# Side-chain preferences of a minibinder against a Bacillales phosphatase

A tryptophan on a loop of the target, a protein-tyrosine-phosphatase from Bacillales, was the landmark of the site covered by an 89-residue helical minibinder. All structures and binding outcomes described here came from computation, and none was measured.

Target sequence: MIRVLFICLGNICRSPMAEAIFRHIVTNNNLQDQFTIDSAGLGTWHIGNPPHQGTRKILDEKQISYEGQKARKIEAEDGEKFDYIIAMDQQNIDELQSIRQKHPDVVVKKLLDFVPDAKEANVPDPYFAGNFDYTYELVEAGCQQLFNYIEEQHHLDD

Starting binder sequence: GLFEELIRAIIEIVTILVKNEELSEKQKKRAYRLKYRIFKLAEKLGIDNLKQLSKVFKEAIERLKKSPGIDKKKLDENYEEYFDAVFIS

Modelled complex:
């Protein structure tokens, strides 16, 4: 069982988009039974809320399910429950240092760290980036490269 | 104190939004740092839900409306959009 957690600040825009897209990729490769996929936020403000309207709109357009996704706060125990904790930007990483130090076996990296020659180091906040389409393109590319990395590391042809 | 710092940070980010149709890369970086600062200040103050955030945001907007040169009509017309920009994502 490979356990992947996506993190952003609020858990309503970027990380639920990444969760949904990554689950879609895994399912399309018939590997859903080998993965636990979740997302969480650093803040408490949106706990219990579904993905943001803008995230829901782009996922609906791409026919990608976000069924049942609700915002939650990251917990210290997530460092024991996940093999991969994937952040959207450097400020997210900075907030994860205690988990990273306590759980050196957990891969704690930015989503776009997995993209070769990426022109963006961070997945931008979709409101300030000006559109959810660009954020989607970056997140999709990151999720595909993350999947390729995990597939290679874990020999998922089994 | 921390509450006044929180109000000032909210006023600064909304001022950036109300005065600009599109943000430069420098303005985007500043706005994101302010969102993070707002998150940390709210956390220290025990402001942990949208109802409390709505009250704080309303206070910040009322203070901003008193500033000379601020487009009060634009603030009112885009109130929800600015709230979303500061607290959502």
């Amino acid at each position: 069982m490979i356990r992947v957690l996506f993190i952003c600040l609020g858990n309503i825009c970027r990380s639920p988009m990444a969760e949904a897209i990554f689950r879609h990729i895994v399912t399309n490769n018939n590997l859903q039974d080998q993965f636990t996929i979740d997302s969480a936020g650093l803040g408490t403000w949106h706990i219990g809320n579904p993905p943001h309207q803008g995230t829901r709109k782009i996922l609906d357009e791409k026919q990608i399910s976000y069924e049942g996704q609700k915002a939650r706060k990251i917990e210290a125990e997530d460092g024991e429950k996940f093999d991969y904790i994937i952040a959207m930007d450097q400020q997210n990483i900075d907030e994860l240092q205690s988990i990273r130090q306590k759980h050196p076996d957990v891969v704690v990296k930015k989503l776009l760290d997995f993209v070769p020659d990426a022109k963006e180091a961070n997945v931008p906040d979709p409101y300030f980036a000006g559109n959810f389409d660009y954020t989607y393109e970056l997140v999709e590319a990151g999720c595909q490269q993350l999947f390729n990395y995990i597939e290679e590391q874990h020999h998922l042809d089994d | 104190g921390l509450f006044e710092e929180l109000i000032r940070a909210i006023i600064e980010i909304v001022t950036i939004l109300v005065k600009n149709e599109e943000l430069s890369e420098k303005q985007k970086k500043r706005a994101y740092r302010l969102k993070y600062r707002i998150f940390k200040l709210a956390e220290k103050l025990g402001i942990d839900n949208l109802k409390q955030l709505s009250k704080v945001f309303k206070e910040a907007i009322e203070r901003l409306k008193k500033s000379p040169g601020i487009d009060k009509k634009k603030l009112d017309e885009n109130y929800e959009e600015y709230f979303d920009a500061v607290f959502i994502s």

In the starting model, binder F39, A42, L50, L53 and F87 surrounded that tryptophan, target W45, while binder L17, L23, K28, A31 and K35 gathered around target F128. Each variant carried binder mutations made on the incumbent, the best design up to that point.

## Helix 2 and the end of helix 4

The first variant combined I to A at position 38, in helix 2, with I to Y at position 88, in helix 4. Its rank was essentially unchanged, and the starting design remained the incumbent. Position 38 only grazed target W45 with either side chain, and Y88 lay against target I12, H46 and H52 as the isoleucine had. Binder D84 replaced E81 against target Y127, suggesting that contacts were traded with little net gain.

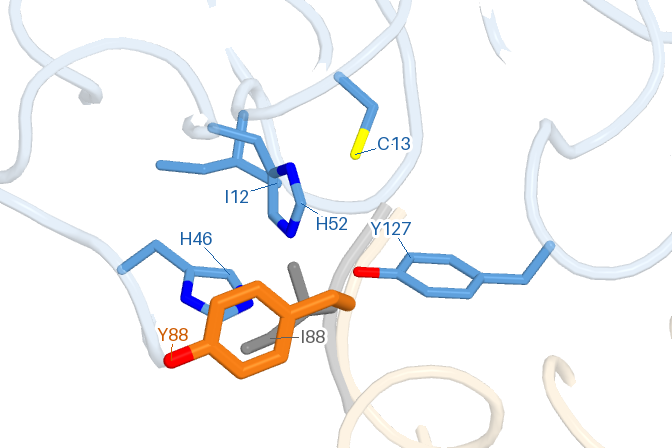
I to Y at binder position 88 near target I12, H46 and H52, with the old side chain in gray, the new one in orange and target residues in blue. These views use one predicted model apiece and draw its polar contacts as dashes; the discussion ignores those that don't recur across predictions.

K to R at position 28, in helix 2, left predicted binding about the same and was not kept. Both long, positively charged side chains rested on target F128, and arginine found no additional partner.

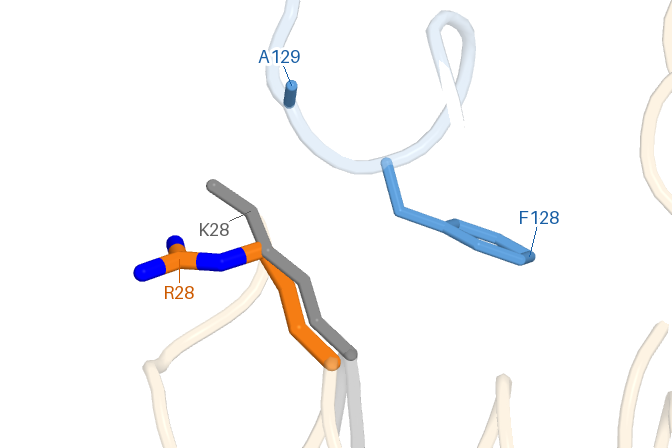
K to R at binder position 28, beside target F128 and A129.

Y to E at position 32, in helix 2, was paired with I to A at position 88. This variant ranked better and became the incumbent. Y32 had hydrogen-bonded to target D89 and lain against target D89, Q91 and D125, whereas E32 leaned on target F128. A88 only skimmed the surface that isoleucine had covered. Elsewhere, binder I13 reached target F128, and binder D84 met target Y127 and hydrogen-bonded to target H52. Removing bulk may have let the binder settle more comfortably, although neither mutation could be credited alone.

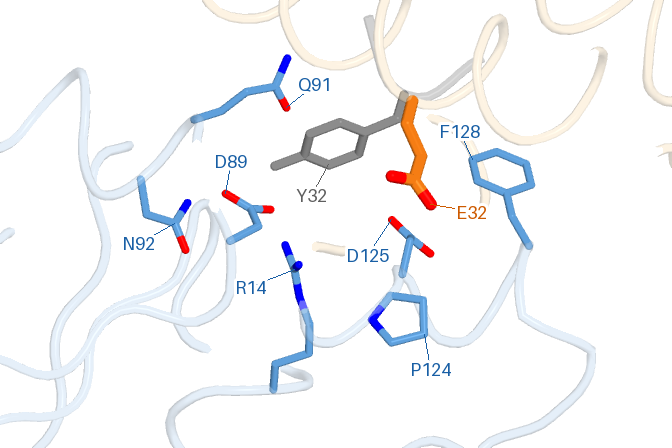
Y to E at binder position 32, with target D89, Q91, D125 and F128.

The next variant carried I to Y at position 13, in helix 1, and Y to Q at position 36, in helix 2. The calculation disfavored it, and it was dropped. Position 13 stayed against target F128. Q36 preserved the contact with target Q91 and the hydrogen bond to target E95, but lacked the tyrosine's packing against that glutamate. Binder K35 also left target F128 and approached target R14, where repulsion between positive charges may have added a cost.

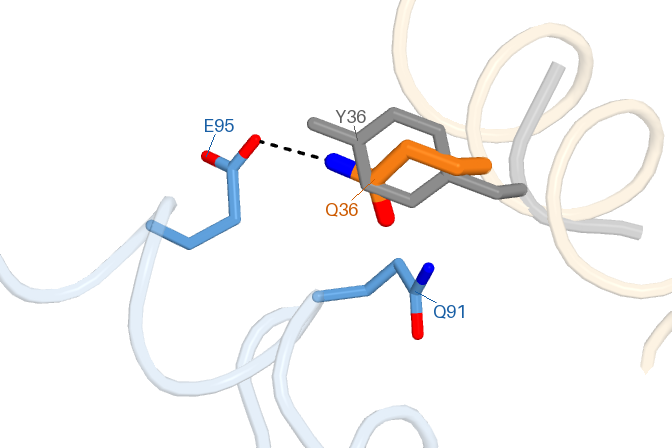
Y to Q at binder position 36, next to target Q91 and E95.

## The surfaces around target W45 and F128

L to S at position 50, in helix 3, together with E to Y at position 81, in helix 4, made no appreciable difference to the rank, so the incumbent stood. The small, polar serine gave up the leucine's contacts with target W45 and H46, while Y81 settled against target Y127, which the glutamate had only brushed. A loss and a gain may have cancelled, or both positions may have mattered little.

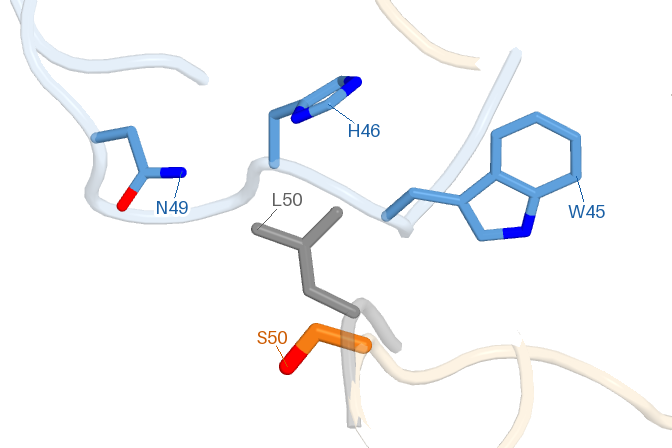
L to S at binder position 50, with target W45, H46 and N49.

Three mutations then came together: Y to T at position 36, L to Y at position 50 and F to Q at position 87, in helix 4. Predicted binding was weaker, and none was retained. T36 hydrogen-bonded to target Q91 but no longer reached target E95, and Y50 touched target H46 but not W45. Q87 stayed on target W45 and added a hydrogen bond to target H46, while binder S89 lost its bond to target D125. The new polar contacts apparently did not make up for the losses, which included nonpolar cover around the tryptophan.

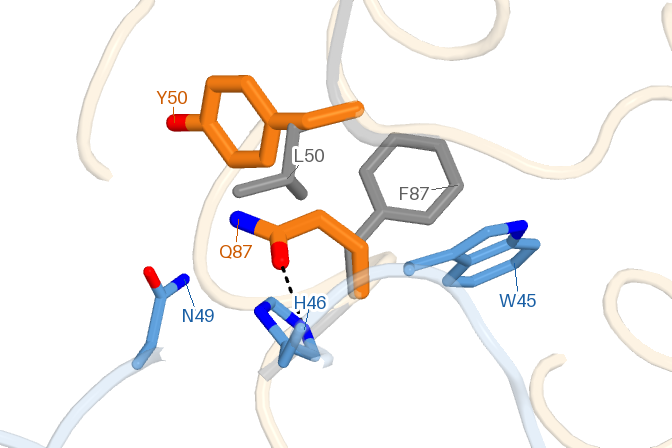
F to Q at binder position 87 and L to Y at position 50, around target W45, H46 and N49.

Another variant introduced K to W at position 28, N to W at loop position 49 and E to M at position 81. It ranked level with the incumbent and was set aside. W28 extended the lysine's contact with target F128 to target P124 and A129, while positions 49 and 81 remained at the fringe of the interface. The broader contact may have been offset because binder E25 came near the similarly charged target E120 and binder F39 left target W45.

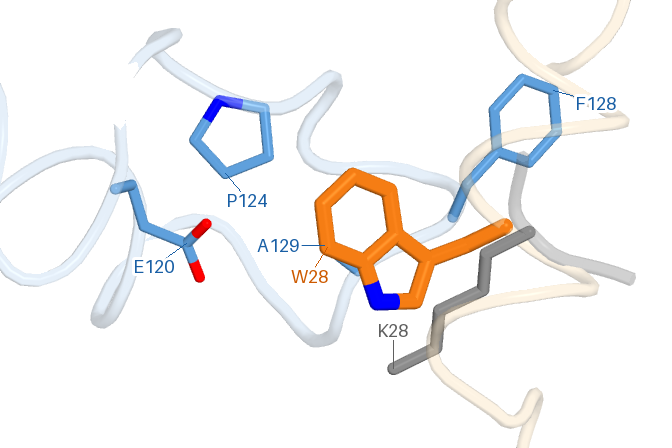
K to W at binder position 28, with target E120, P124, F128 and A129.

I to L at position 13, K to R at position 28 and E to N at position 32 were jointly predicted to stabilize the complex, and all three entered the incumbent. L13 kept the isoleucine's contact with target F128. R28 also remained on that ring and now formed a salt bridge with target E120, while N32 exchanged the ring for a hydrogen bond to target Q91. Arginine alone had earlier made no difference, so any benefit from it probably depended on its surroundings. Removing a negative charge near target D89 and D125 may also have helped.

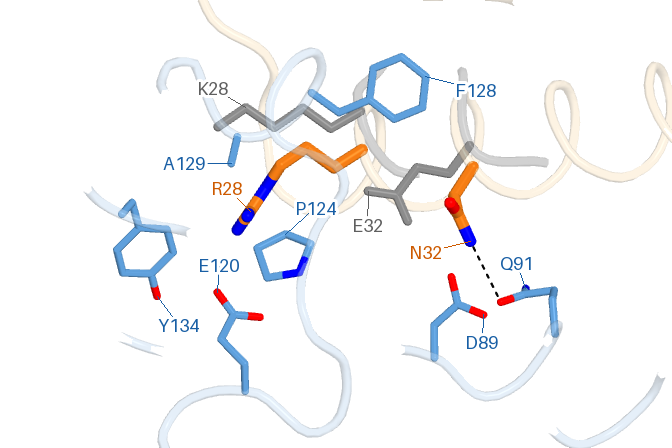
E to N at binder position 32 and K to R at position 28, with target Q91, E120 and F128.

## The polar patch around target Q91

Y to L at position 36, made alone, ranked worse, and the tyrosine stayed. In the incumbent, Y36 had lain against target L9, D89 and Q91 and hydrogen-bonded to target D89 and N92. Leucine touched target Q91 and E95 but had no side-chain group capable of such bonds. This patch therefore seemed to suit a residue combining a broad ring with a polar tip.

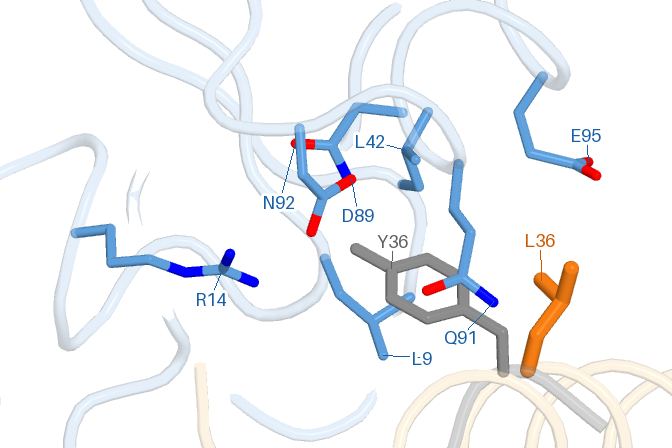
Y to L at binder position 36, among target L9, D89, Q91, N92 and E95.

N to Y at position 32 was combined with F to M at position 87. The pair was predicted to destabilize the complex and was discarded. Y32 replaced the asparagine's hydrogen bond to target Q91 with bonds to target R14 and D89, and pressed against target D89, Q91 and D125. M87 kept the contact with target W45 and the backbone bond to target H46. The contacts did not explain the result, although burying charged groups under a tyrosine or losing an aromatic partner for the tryptophan could each have been costly.

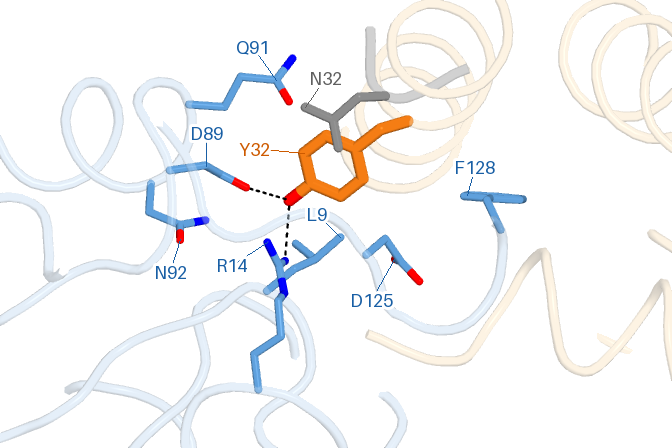
N to Y at binder position 32, with target R14, D89, Q91 and D125.

## Nonpolar contacts with the target's aromatic rings

L to V at position 53, in helix 3, gave stronger predicted binding and was carried forward. Both side chains touched target W45, and the differences appeared elsewhere: binder F39 reached target E95, and binder S89 met target P126 while losing a hydrogen bond to target R14. As the only mutation, the valine accounted for the gain, perhaps because its shorter side chain allowed the binder to shift around the tryptophan.

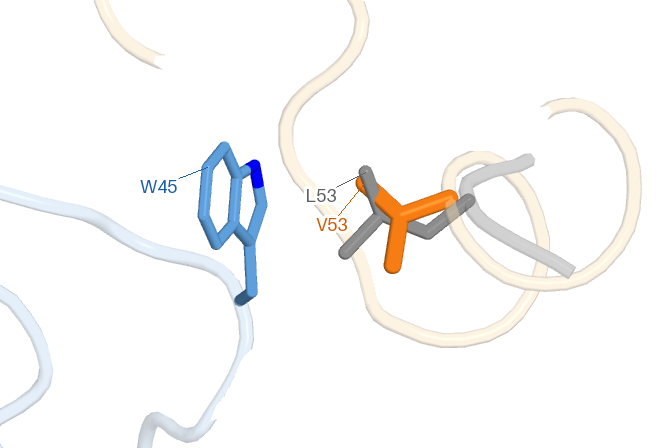
L to V at binder position 53, beside target W45.

With F to L at position 39, in helix 2, and D to Y at position 84, in helix 4, the design ranked worse, leaving the incumbent in place. F39 had spanned target L9, L42, G43, W45 and E95, of which leucine reached only L9 and W45. Y84 spread over target I12, H46, H52 and Y127 but forfeited the aspartate's hydrogen bonds to the latter two. Either loss could have been responsible.

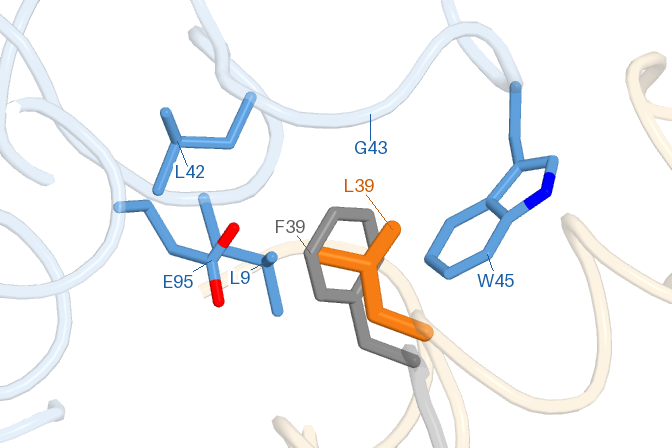
F to L at binder position 39, with target L9, L42, G43, W45 and E95.

A to L at position 31, in helix 2, was neither favored nor disfavored by the calculation, and alanine was retained. Both residues contacted target F128, so the position seemed to have room for a larger side chain without rewarding it.

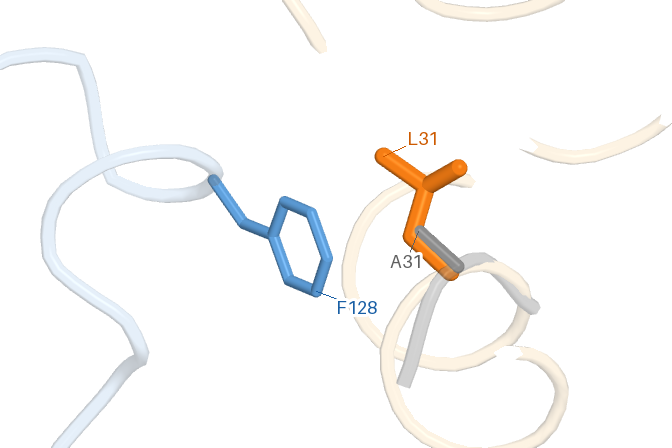
A to L at binder position 31, next to target F128.

## The pocket around target C13 and its rim

A further variant made the mutations R to K at position 28, N to S at position 32 and A to I at position 88. Predicted binding was far weaker, and the variant was rejected. K28 lacked the salt bridge to target E120, and both K28 and S32 made only glancing contact with target F128, on which their predecessors had rested. I88 pressed on target I12, C13, H46 and H52, which alanine had hardly reached. A looser hold on the phenylalanine and crowding near the cysteine were both plausible causes.

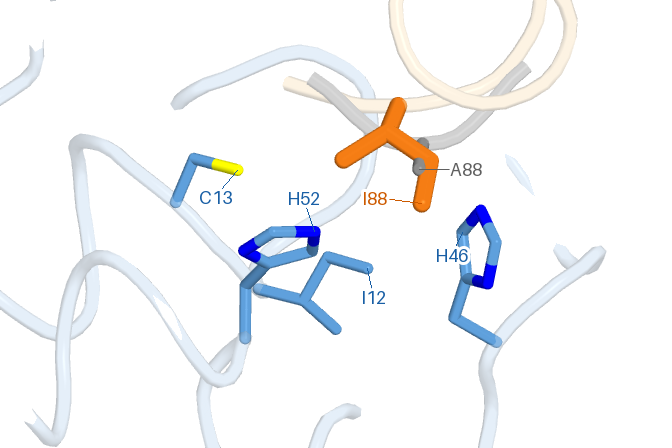
A to I at binder position 88, with target I12, C13, H46 and H52.

Y to R at position 36, E to D at position 81 and S to P at position 89, the binder's last residue, together ranked far worse and were not adopted. R36 still touched target Q91, and position 81 still only brushed target Y127. Proline stayed against target C13, P126 and Y127 but, lacking a hydroxyl, lost the serine's hydrogen bond to target D125. Binder F39 and K40 also lost packing with target G43 and E95, respectively. The missing hydrogen bond and the removal of the tyrosine may both have contributed.

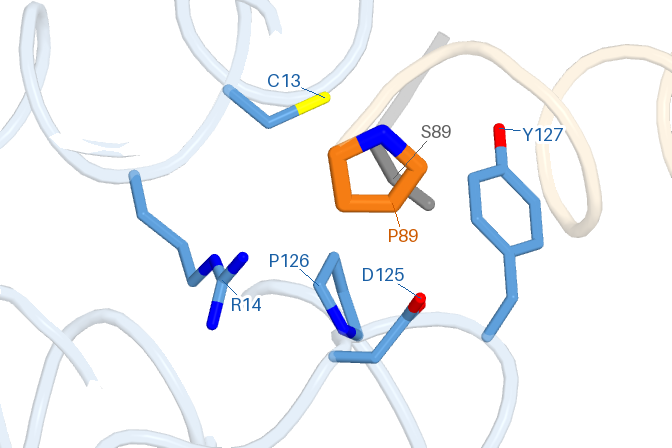
S to P at binder position 89, among target C13, R14, D125, P126 and Y127.

L to V at loop position 23, with E to N at position 81, left the predicted stability of the complex about the same, and the incumbent was kept. Valine preserved the leucine's nonpolar contact with target F128. N81 sat more closely against target Y127 than glutamate had, without evident benefit.

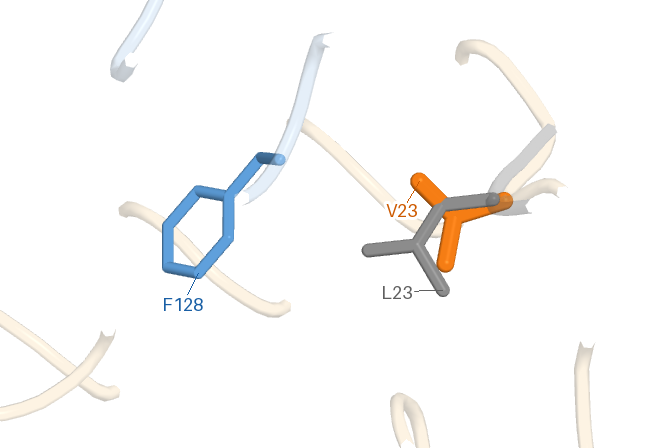
L to V at binder position 23, beside target F128.

N to Q at position 32 and A to Y at position 88 were disfavored as a pair by the calculation, and neither was kept. Glutamine lay on target F128 as asparagine had. Y88 made fuller contact than alanine with target I12, H46 and H52, but neighboring binder S89 lost its packing against target C13 and P126. The large ring may have displaced the end of the chain from the pocket.

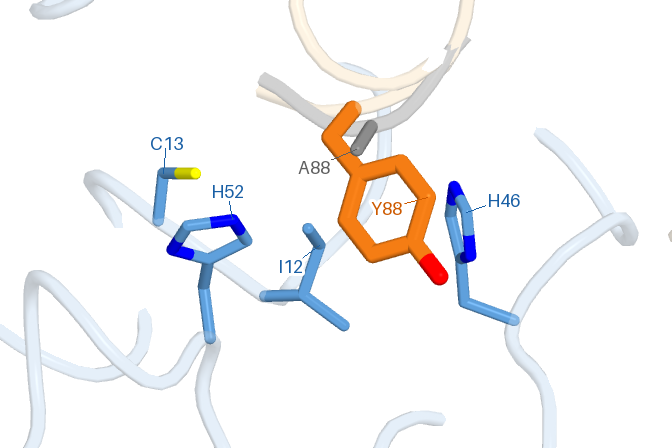
A to Y at binder position 88, with target I12, C13, H46 and H52.

## The interface as a whole

The best design overall was the incumbent established by L to V at position 53. Relative to the start, it also carried I to L at position 13, K to R at position 28, Y to N at position 32 and I to A at position 88. It ranked far better than the starting design, and its interface was predicted with confidence.

Final binder sequence: GLFEELIRAIIELVTILVKNEELSEKQRKRANRLKYRIFKLAEKLGIDNLKQVSKVFKEAIERLKKSPGIDKKKLDENYEEYFDAVFAS

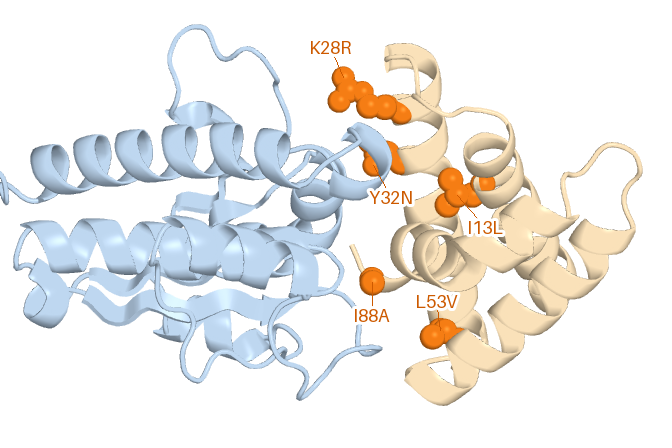
The final complex, with the target in pale blue, the binder in pale orange and the side chains that differ from the start as orange spheres.

The predictions favored a binder that enclosed both target F128 and target W45. Binder L13, L17, L23, R28, A31, N32 and K35 surrounded the phenylalanine. The tryptophan was met by aromatic F39 and F87 and a compact valine at position 53, while the backbones of binder I47 and D48 hydrogen-bonded to its loop. Positive side chains at binder positions 28, 35 and 40 paired with target E120, D125 and E95, respectively. Tyrosine was preferred at position 36, and the short polar binder residues D84 and S89 supplied hydrogen bonds, the former to target H52 and Y127 and the latter to target D125.

The calculation disfavored variants that replaced binder Y36, F39, D84, F87 or S89, returned tyrosine to position 32, or exchanged alanine at position 88 for a bulky residue. Of these preferences, only those at positions 36 and 53 were isolated by single mutations, while positions 23, 31 and 81 appeared tolerant. Overall, the predictions favored keeping the aromatic contacts and charge pairs, using small side chains near target C13, and avoiding bulk that merely added contact.